Stepwise editing of a nanobody against a small redox-active disulfide protein

The target was small redox-active disulfide protein 2 from Candidatus Kuenenbacteria, possibly a single domain of it: MEIQVFGSGCPTCKKLYEMTKQAVLENGLNFEVKHITDVAEIVEMGLLRSPALVIDNEIAVAGRVPSTEELKEIIARHNM

The starting nanobody was: QVQLVESGGGLVQAGDSLTLSCAASGRTSSIEAMGWFRQHPGKEREFVASIDVSTGSTYYADSVKGRFTISRDDVKNMVYLQMNSLKPEDTAVYYCAAEVLRYRSRPPTYTTYWGQGTQVTVSS

Folding the sequences together gives this model.
């Protein structure tokens, strides 16, 4: 499972990144969470809203920061 | 399934205005955001503008702020890009894009659909 947080230079982008790492740990998982800040990669993904959580090349969250509990659910459902 | 068709491109002079249109068809009720990207000759695609469907919030690349305006007709599922004070560096293929909800299950997932592109050429 590939977990990526897209967005650069903004507090909500950093918040989503840190909260996503925490949610992986709280699920008892050891997947790496990548923080993608490169503009070309963000554009190639076709992101129209920021920040975004992308799991296995599917946009799971866009334009908001969910609660830790919601993030844990999202990650758990993609790990099935 | 969503299909996007751009129109309104063409050849104009520096300082002119031009309006691009994008018509969405198919499962249009699942569209969460629409926007425009552009690709200059020999360069990578870049973001231009977007609009969030539910909130109406708009976002612009710094290079186009104050000159370009994005708007949407939610009844017709059309998005427009009004381009004013055009410059030769605005010459590009302009692509419409839509973020579409794939499933309403928890968690929801989204994907981006792309149009075919419309050429805008600004001569000096």

The site on the target comprised a loop from Gly46 to Arg49, a strand from Glu58 to Ala62, the helical residues Val43, Met45, Arg77 and His78, and Met80 at the chain's end. The nanobody met it with its three binding loops, CDR1 to CDR3, and part of its framework. Numbering is sequential along each chain, not by an antibody scheme.

All structures and binding outcomes here were computed by a predictive model, not measured. Each step was made on, and compared with, the incumbent, the best design up to that point. Edited residues are always the nanobody's, and their contact partners are the target's.

Step 1 made three edits in CDR3: glutamate in place of Pro107, tryptophan in place of Pro108 and leucine in place of Tyr110. Pro107 had rested against target Ile74, Arg77 and His78, and Pro108 had grazed Ile59 and Ala60. Tyr110 had lain against those last two residues, with a backbone-to-backbone hydrogen bond to Ile59. The set was predicted to improve binding and became the incumbent. Glu107 left Ile74 but formed a salt bridge with Arg77, and Trp108 only brushed Ala60. Leu110 kept the backbone bond and contacted Ile59 and Ala62, nonpolar partners that plausibly suit leucine. No single edit could be credited.

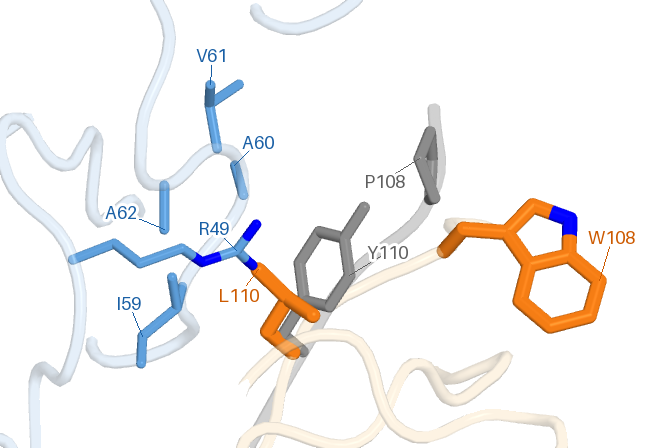
Leucine at 110 and tryptophan at 108 near target Arg49 and Ile59 to Ala62, with old side chains gray, new ones orange and target residues blue. The close-ups each come from a single predicted structure, whose polar contacts are dashed; the text counts only contacts that most of the models share.

Step 2 put lysine in place of Ser50 in CDR2, which had touched target Leu48 and hydrogen-bonded to its backbone. The result was a large predicted loss. The model could not place the variant reliably, so its contacts were unknown. A long, positive side chain probably fitted poorly beside Leu48 and the like-charged Arg49.

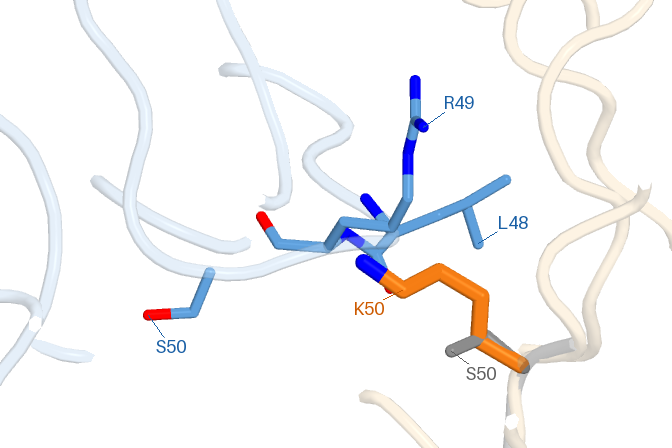
Lysine at nanobody position 50, overlaid on the incumbent's pose, with target Leu48, Arg49 and Ser50.

Step 3 combined tryptophan in place of Ala33 and threonine in place of Gly35, both in CDR1, with alanine in place of Ser50. All three old residues had bordered target Leu48, Gly35 only marginally, and Ala33 had also met Arg49. The variant ranked far worse, with no dependable pose. Added bulk may have filled the space that Leu48 needed, although the edits could not be separated.

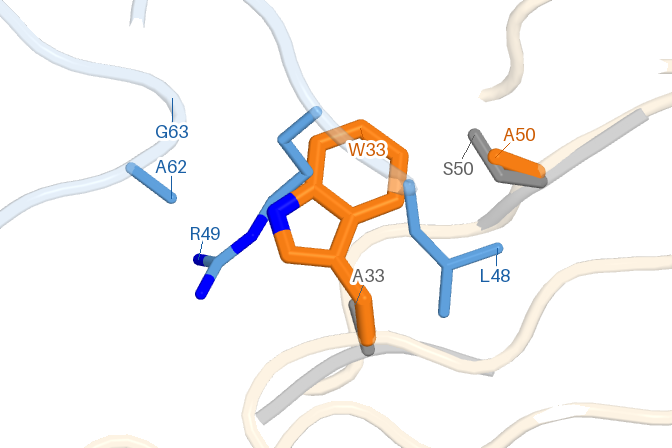
Tryptophan at 33 and alanine at 50, superimposed on the incumbent's pose, with target Leu48, Arg49, Ala62 and Gly63.

In step 4, valine went in place of Thr109, a CDR3 residue lying against target Glu58. This gave a predicted gain and was carried forward. Val109 met the same partner, so the contacts did not explain the gain. Exchanging a hydroxyl for a methyl group may have better suited the nonpolar stem of the glutamate.

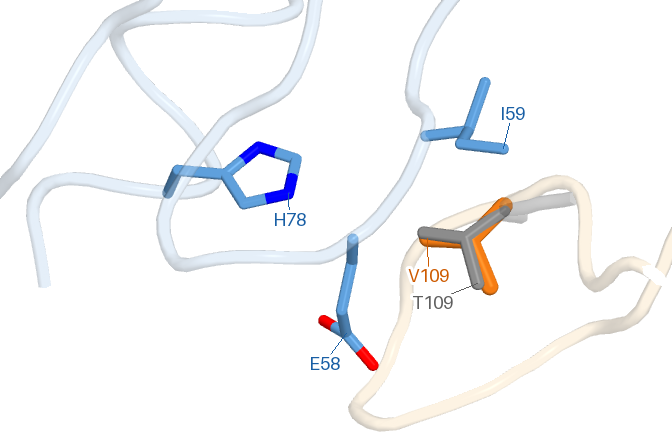
Valine at 109 with target Glu58, Ile59 and His78.

Step 5 placed glycine in place of Glu99, lysine in place of Arg104 and isoleucine in place of Leu110, all in CDR3. Glu99 had touched target Leu48, hydrogen-bonded to the backbone of Leu48 and Arg49, and formed a salt bridge with Arg49. Arg104 had paired with Glu58, and Leu110 had lain along the strand. Predicted binding was severely impaired, and no trustworthy pose emerged. Removal of the Glu99 carboxylate was the likeliest cause, since the other edits were conservative, but it was not tested alone.

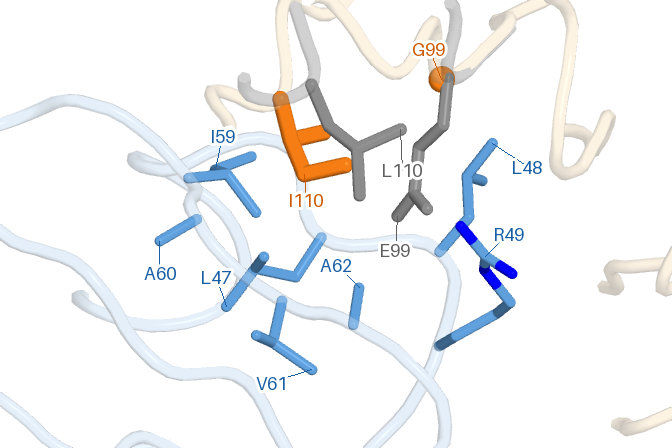
Isoleucine at 110 and glycine at 99, set on the incumbent's pose, with target Leu47 to Arg49 and Ile59 to Ala62.

Step 6 tried lysine in place of Arg106, a CDR3 residue in glancing contact with target Arg77. The ranking was essentially unchanged, and the incumbent stayed. Lys106 made the same faint contact, as might be expected of a charge-preserving swap at the rim.

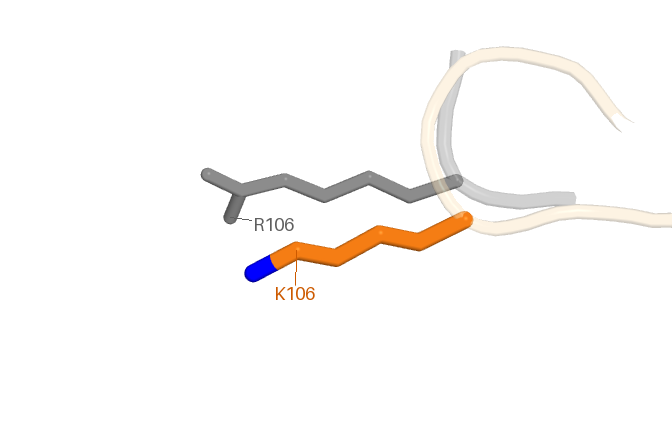
Lysine at 106, with no target residue near enough to be drawn.

Step 7 again put lysine in place of Arg106, now with glycine in place of Glu107, which had contacted target Arg77 and His78 and formed a salt bridge with the former. The pair ranked better and became the incumbent. Gly107 made no lasting contact, but Lys106 now lay against His78 and hydrogen-bonded to its backbone. Because lysine alone had been neutral, the gain appeared to require the glycine, whose flexibility may have let the loop bring lysine to the end of the helix.

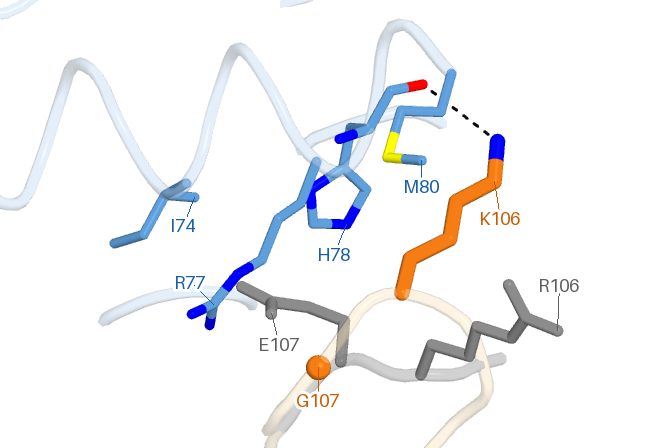
Lysine at 106 and glycine at 107 with target Ile74, Arg77, His78 and Met80.

Step 8 introduced valine in place of Ser50 and methionine in place of Ala97 in CDR3. Both old residues had flanked target Leu48. A large predicted loss followed, and the variant could not be positioned with confidence. Although nonpolar side chains generally suit a leucine, these larger ones may have left it too little room.

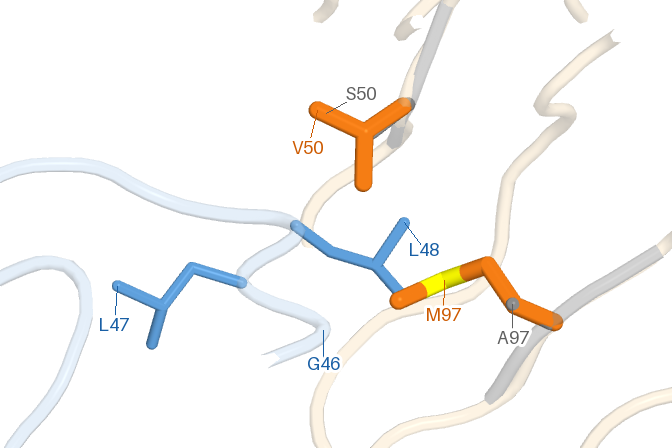
Valine at 50 and methionine at 97, overlaid on the incumbent's pose, with target Gly46, Leu47 and Leu48.

Step 9 put glycine in place of Ala97, whose methyl group had met target Leu48. The edit was predicted to impair binding. Gly97 scarcely reached Leu48, and nanobody Ala33 also lost contact with it, suggesting that the methyl had helped seat the leucine.

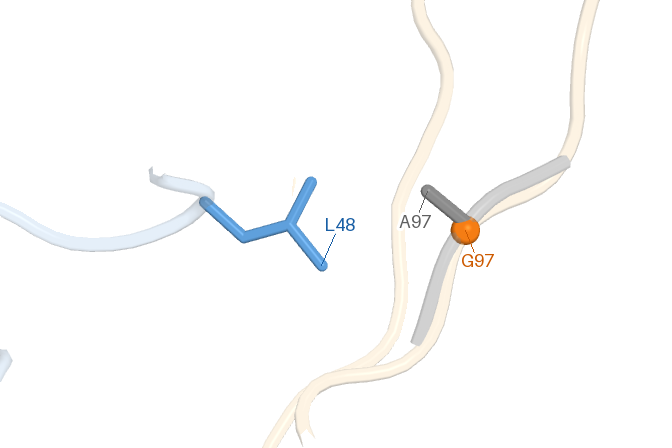
Glycine at 97 with target Leu48.

Step 10 paired tyrosine in place of Gly35, at the edge of target Leu48, with arginine in place of Leu110, which had contacted Ile59 and Ala62. The design ranked far worse and yielded no reliable pose. The aromatic ring could have crowded Leu48, or the arginine could have been ill suited to a nonpolar patch near Arg49.

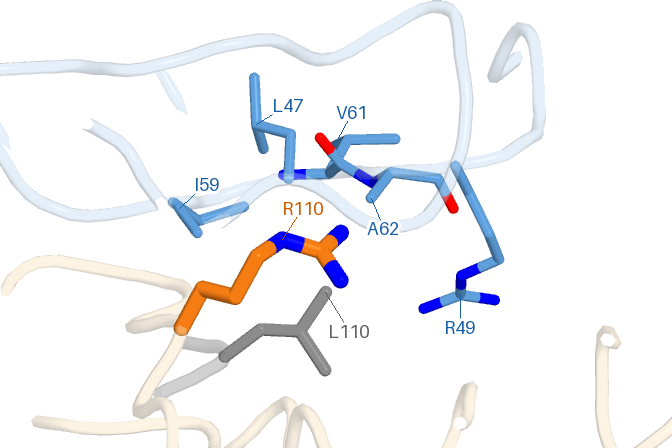
Arginine at 110, superimposed on the incumbent's pose, with target Leu47, Arg49, Ile59, Val61 and Ala62.

Step 11 made two CDR2 edits: leucine in place of Asp52, a salt-bridge partner of target Arg49, and tryptophan in place of Tyr59, which had skimmed Leu48. The predicted loss was large. Leu52 still touched Arg49 but could not pair with its charge, and Trp59 had no stable contact. Nanobody Glu99 also lost its hydrogen bond to the Arg49 backbone. A weaker polar hold on Arg49 was a plausible cause.

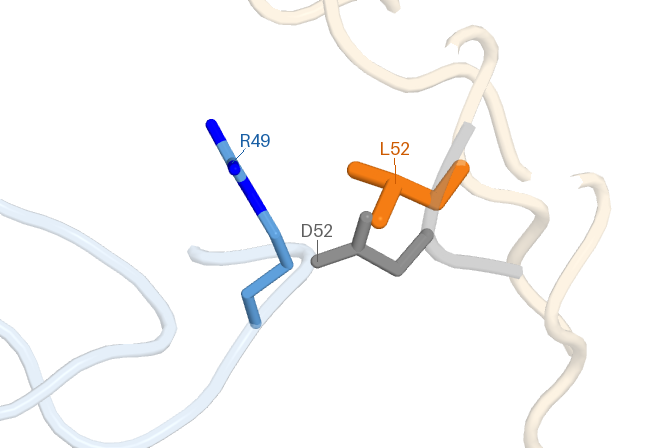
Leucine at 52 with target Arg49.

In step 12, tryptophan went in place of Ala98 and isoleucine in place of Trp108, both in CDR3. The old residues had only brushed target Leu48 and Ala60, respectively. This variant ranked worse. The new residues kept those light contacts, but the bond from Glu99 to the Arg49 backbone disappeared, hinting at an indirect disturbance of the loop.

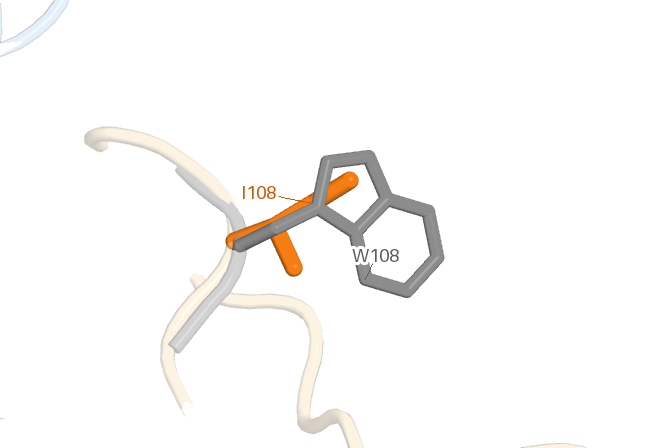
Isoleucine at 108, with no target residue close enough to appear.

Step 13 used valine in place of Glu32, a CDR1 residue salt-bridged to target Arg49, and glutamine in place of Leu110 beside Ile59 and Ala62. Together they were predicted to impair binding greatly. Val32 touched Arg49 without a charge pair, and Glu99 again lost its bond to that residue's backbone. Gln110 stayed on Ile59 and gained a hydrogen bond to Arg49, but left Ala62. The new bond apparently did not offset these losses.

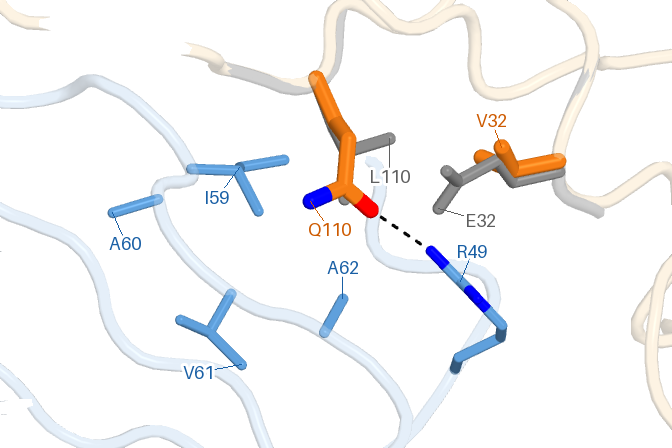
Glutamine at 110 and valine at 32 with target Arg49 and Ile59 to Ala62.

Step 14 put leucine in place of Ala98, on the fringe of target Leu48, and aspartate in place of Leu110 on the strand. The outcome was a large predicted loss. Leu98 remained peripheral, and nanobody Val109 gained contact with Ile59. Asp110 kept its hold on Ile59 and formed a salt bridge with Arg49, but lost Ala62. Placing a charge against a nonpolar surface may have cost more than the bridge returned, though Leu98 could have contributed.

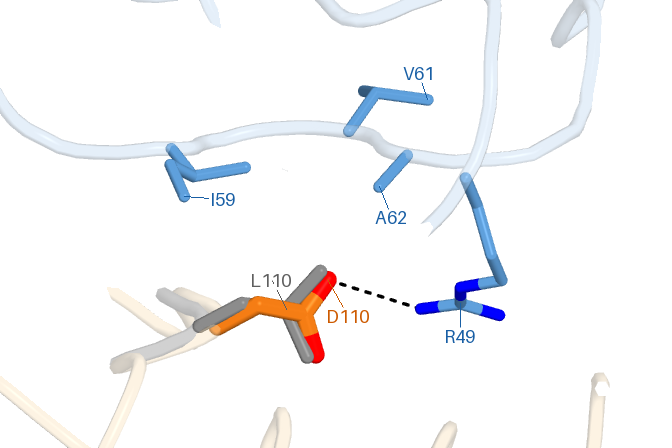
Aspartate at 110 with target Arg49, Ile59, Val61 and Ala62.

Step 15 combined lysine in place of Ser50, tyrosine in place of Asp52 and tryptophan in place of Thr112 in CDR3. The old residues had made polar contacts with target Leu48, Arg49 and Gly46, respectively. The variant ranked far worse, and its placement was too uncertain to interpret. Lys50 alone had produced a large predicted loss in step 2, so little could be inferred about the other edits.

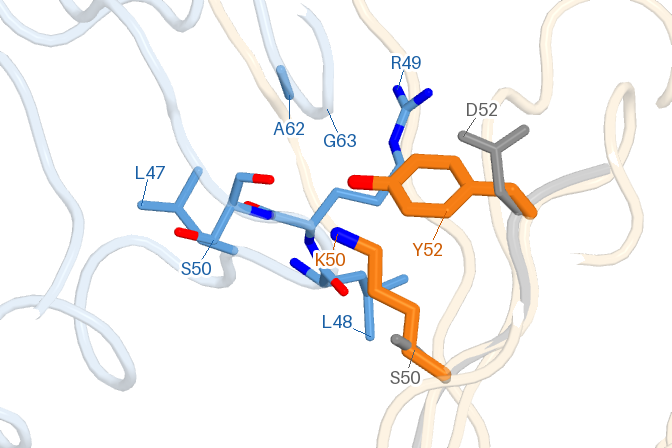
Tyrosine at 52 and lysine at 50, set on the incumbent's pose, with target Leu47 to Ser50, Ala62 and Gly63.

Step 16 placed proline in place of Ser50 and serine in place of Lys106, residues that had hydrogen-bonded to the backbone of target Leu48 and His78, respectively. Predicted binding was about the same, and neither edit was kept. Pro50 touched Leu48 without the bond, while Ser106 stayed against His78 and bonded to Glu58 instead. Framework Trp114 lost contact with target Gly46. Compact packing at position 50 may have been enough, unless the two edits offset each other.

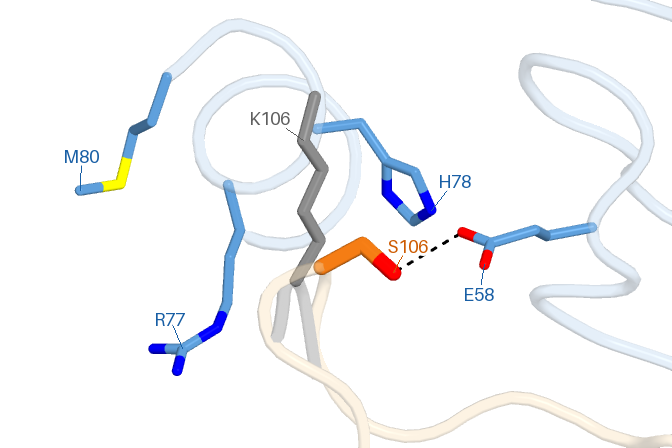
Serine at 106 with target Glu58, Arg77, His78 and Met80.

Step 17 tested alanine in place of Leu110, the neighbor of target Ile59 and Ala62. It was predicted to impair binding. Ala110 retained the backbone bond and contact with Ile59 but no longer reached Ala62. This isolated edit suggested that the leucine's nonpolar reach mattered beyond the backbone pairing.

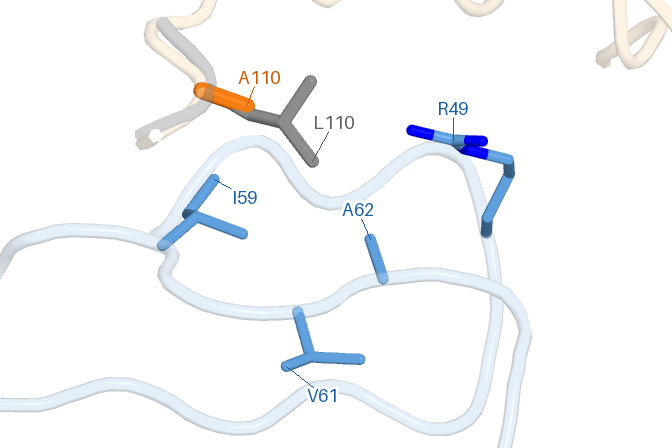
Alanine at 110 with target Arg49, Ile59, Val61 and Ala62.

Step 18 put isoleucine in place of Thr112, which had touched target Gly46 and hydrogen-bonded to its backbone. The ranking held roughly level, so threonine was retained. Ile112 gave up the bond but contacted both Gly46 and Ile59, apparently an even trade of polar for nonpolar contact.

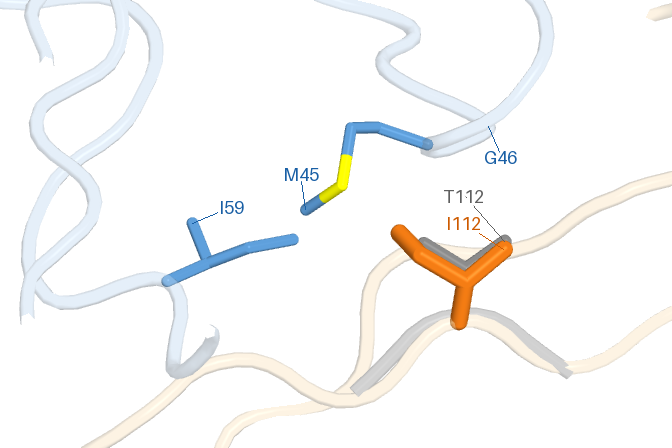
Isoleucine at 112 with target Met45, Gly46 and Ile59.

Step 19 tried glycine in place of Ser50, with its side-chain contact and hydrogen bond to target Leu48. The result was a predicted loss. Gly50 made no persistent contact with the target. Taken with the proline and lysine variants, this suggested that the position needed a side chain able to touch Leu48 without crowding it.

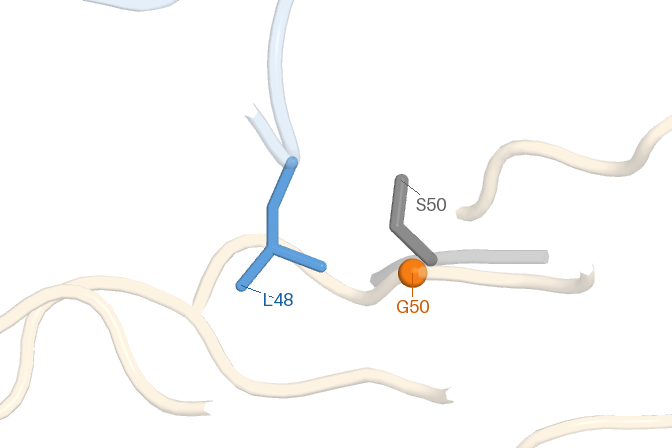
Glycine at 50 with target Leu48.

The best design overall came from step 7 and carried Lys106, Gly107, Trp108, Val109 and Leu110, all in CDR3. It ranked far better than the start, although its predicted interface was only moderately confident. Its sequence was: QVQLVESGGGLVQAGDSLTLSCAASGRTSSIEAMGWFRQHPGKEREFVASIDVSTGSTYYADSVKGRFTISRDDVKNMVYLQMNSLKPEDTAVYYCAAEVLRYRSKGWVLTTYWGQGTQVTVSS

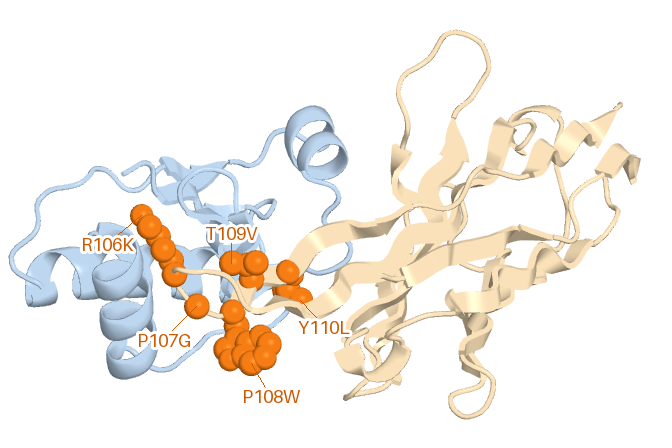
The whole final complex, with the target pale blue, the nanobody pale orange and side chains that differ from the start as orange spheres.

The predictions favored a close fit around target Leu48, made by small nanobody residues, Ala33, Ser50 and Ala97, together with framework Phe37. Every variant with substantially more bulk at 33, 35, 50 or 97 ranked far worse, mostly in combined edits, while glycine at 50 or 97 ranked worse. At target Arg49 they favored the acidic Glu32, Asp52 and Glu99, the last also bonding to the loop's backbone. Each variant lacking one of these gave a large predicted loss, though always alongside other edits.

Along the target strand, the predictions favored valine at 109 and leucine at 110, which paired with the Ile59 backbone and reached Ala62. Shortening Leu110 was unfavorable, as was every variant with a polar or charged residue there, even when it gained a bond to Arg49. The rim appeared more permissive: position 112 accepted threonine or isoleucine, and glycine at 107 with lysine at 106 was preferred to keeping the salt bridge with Arg77.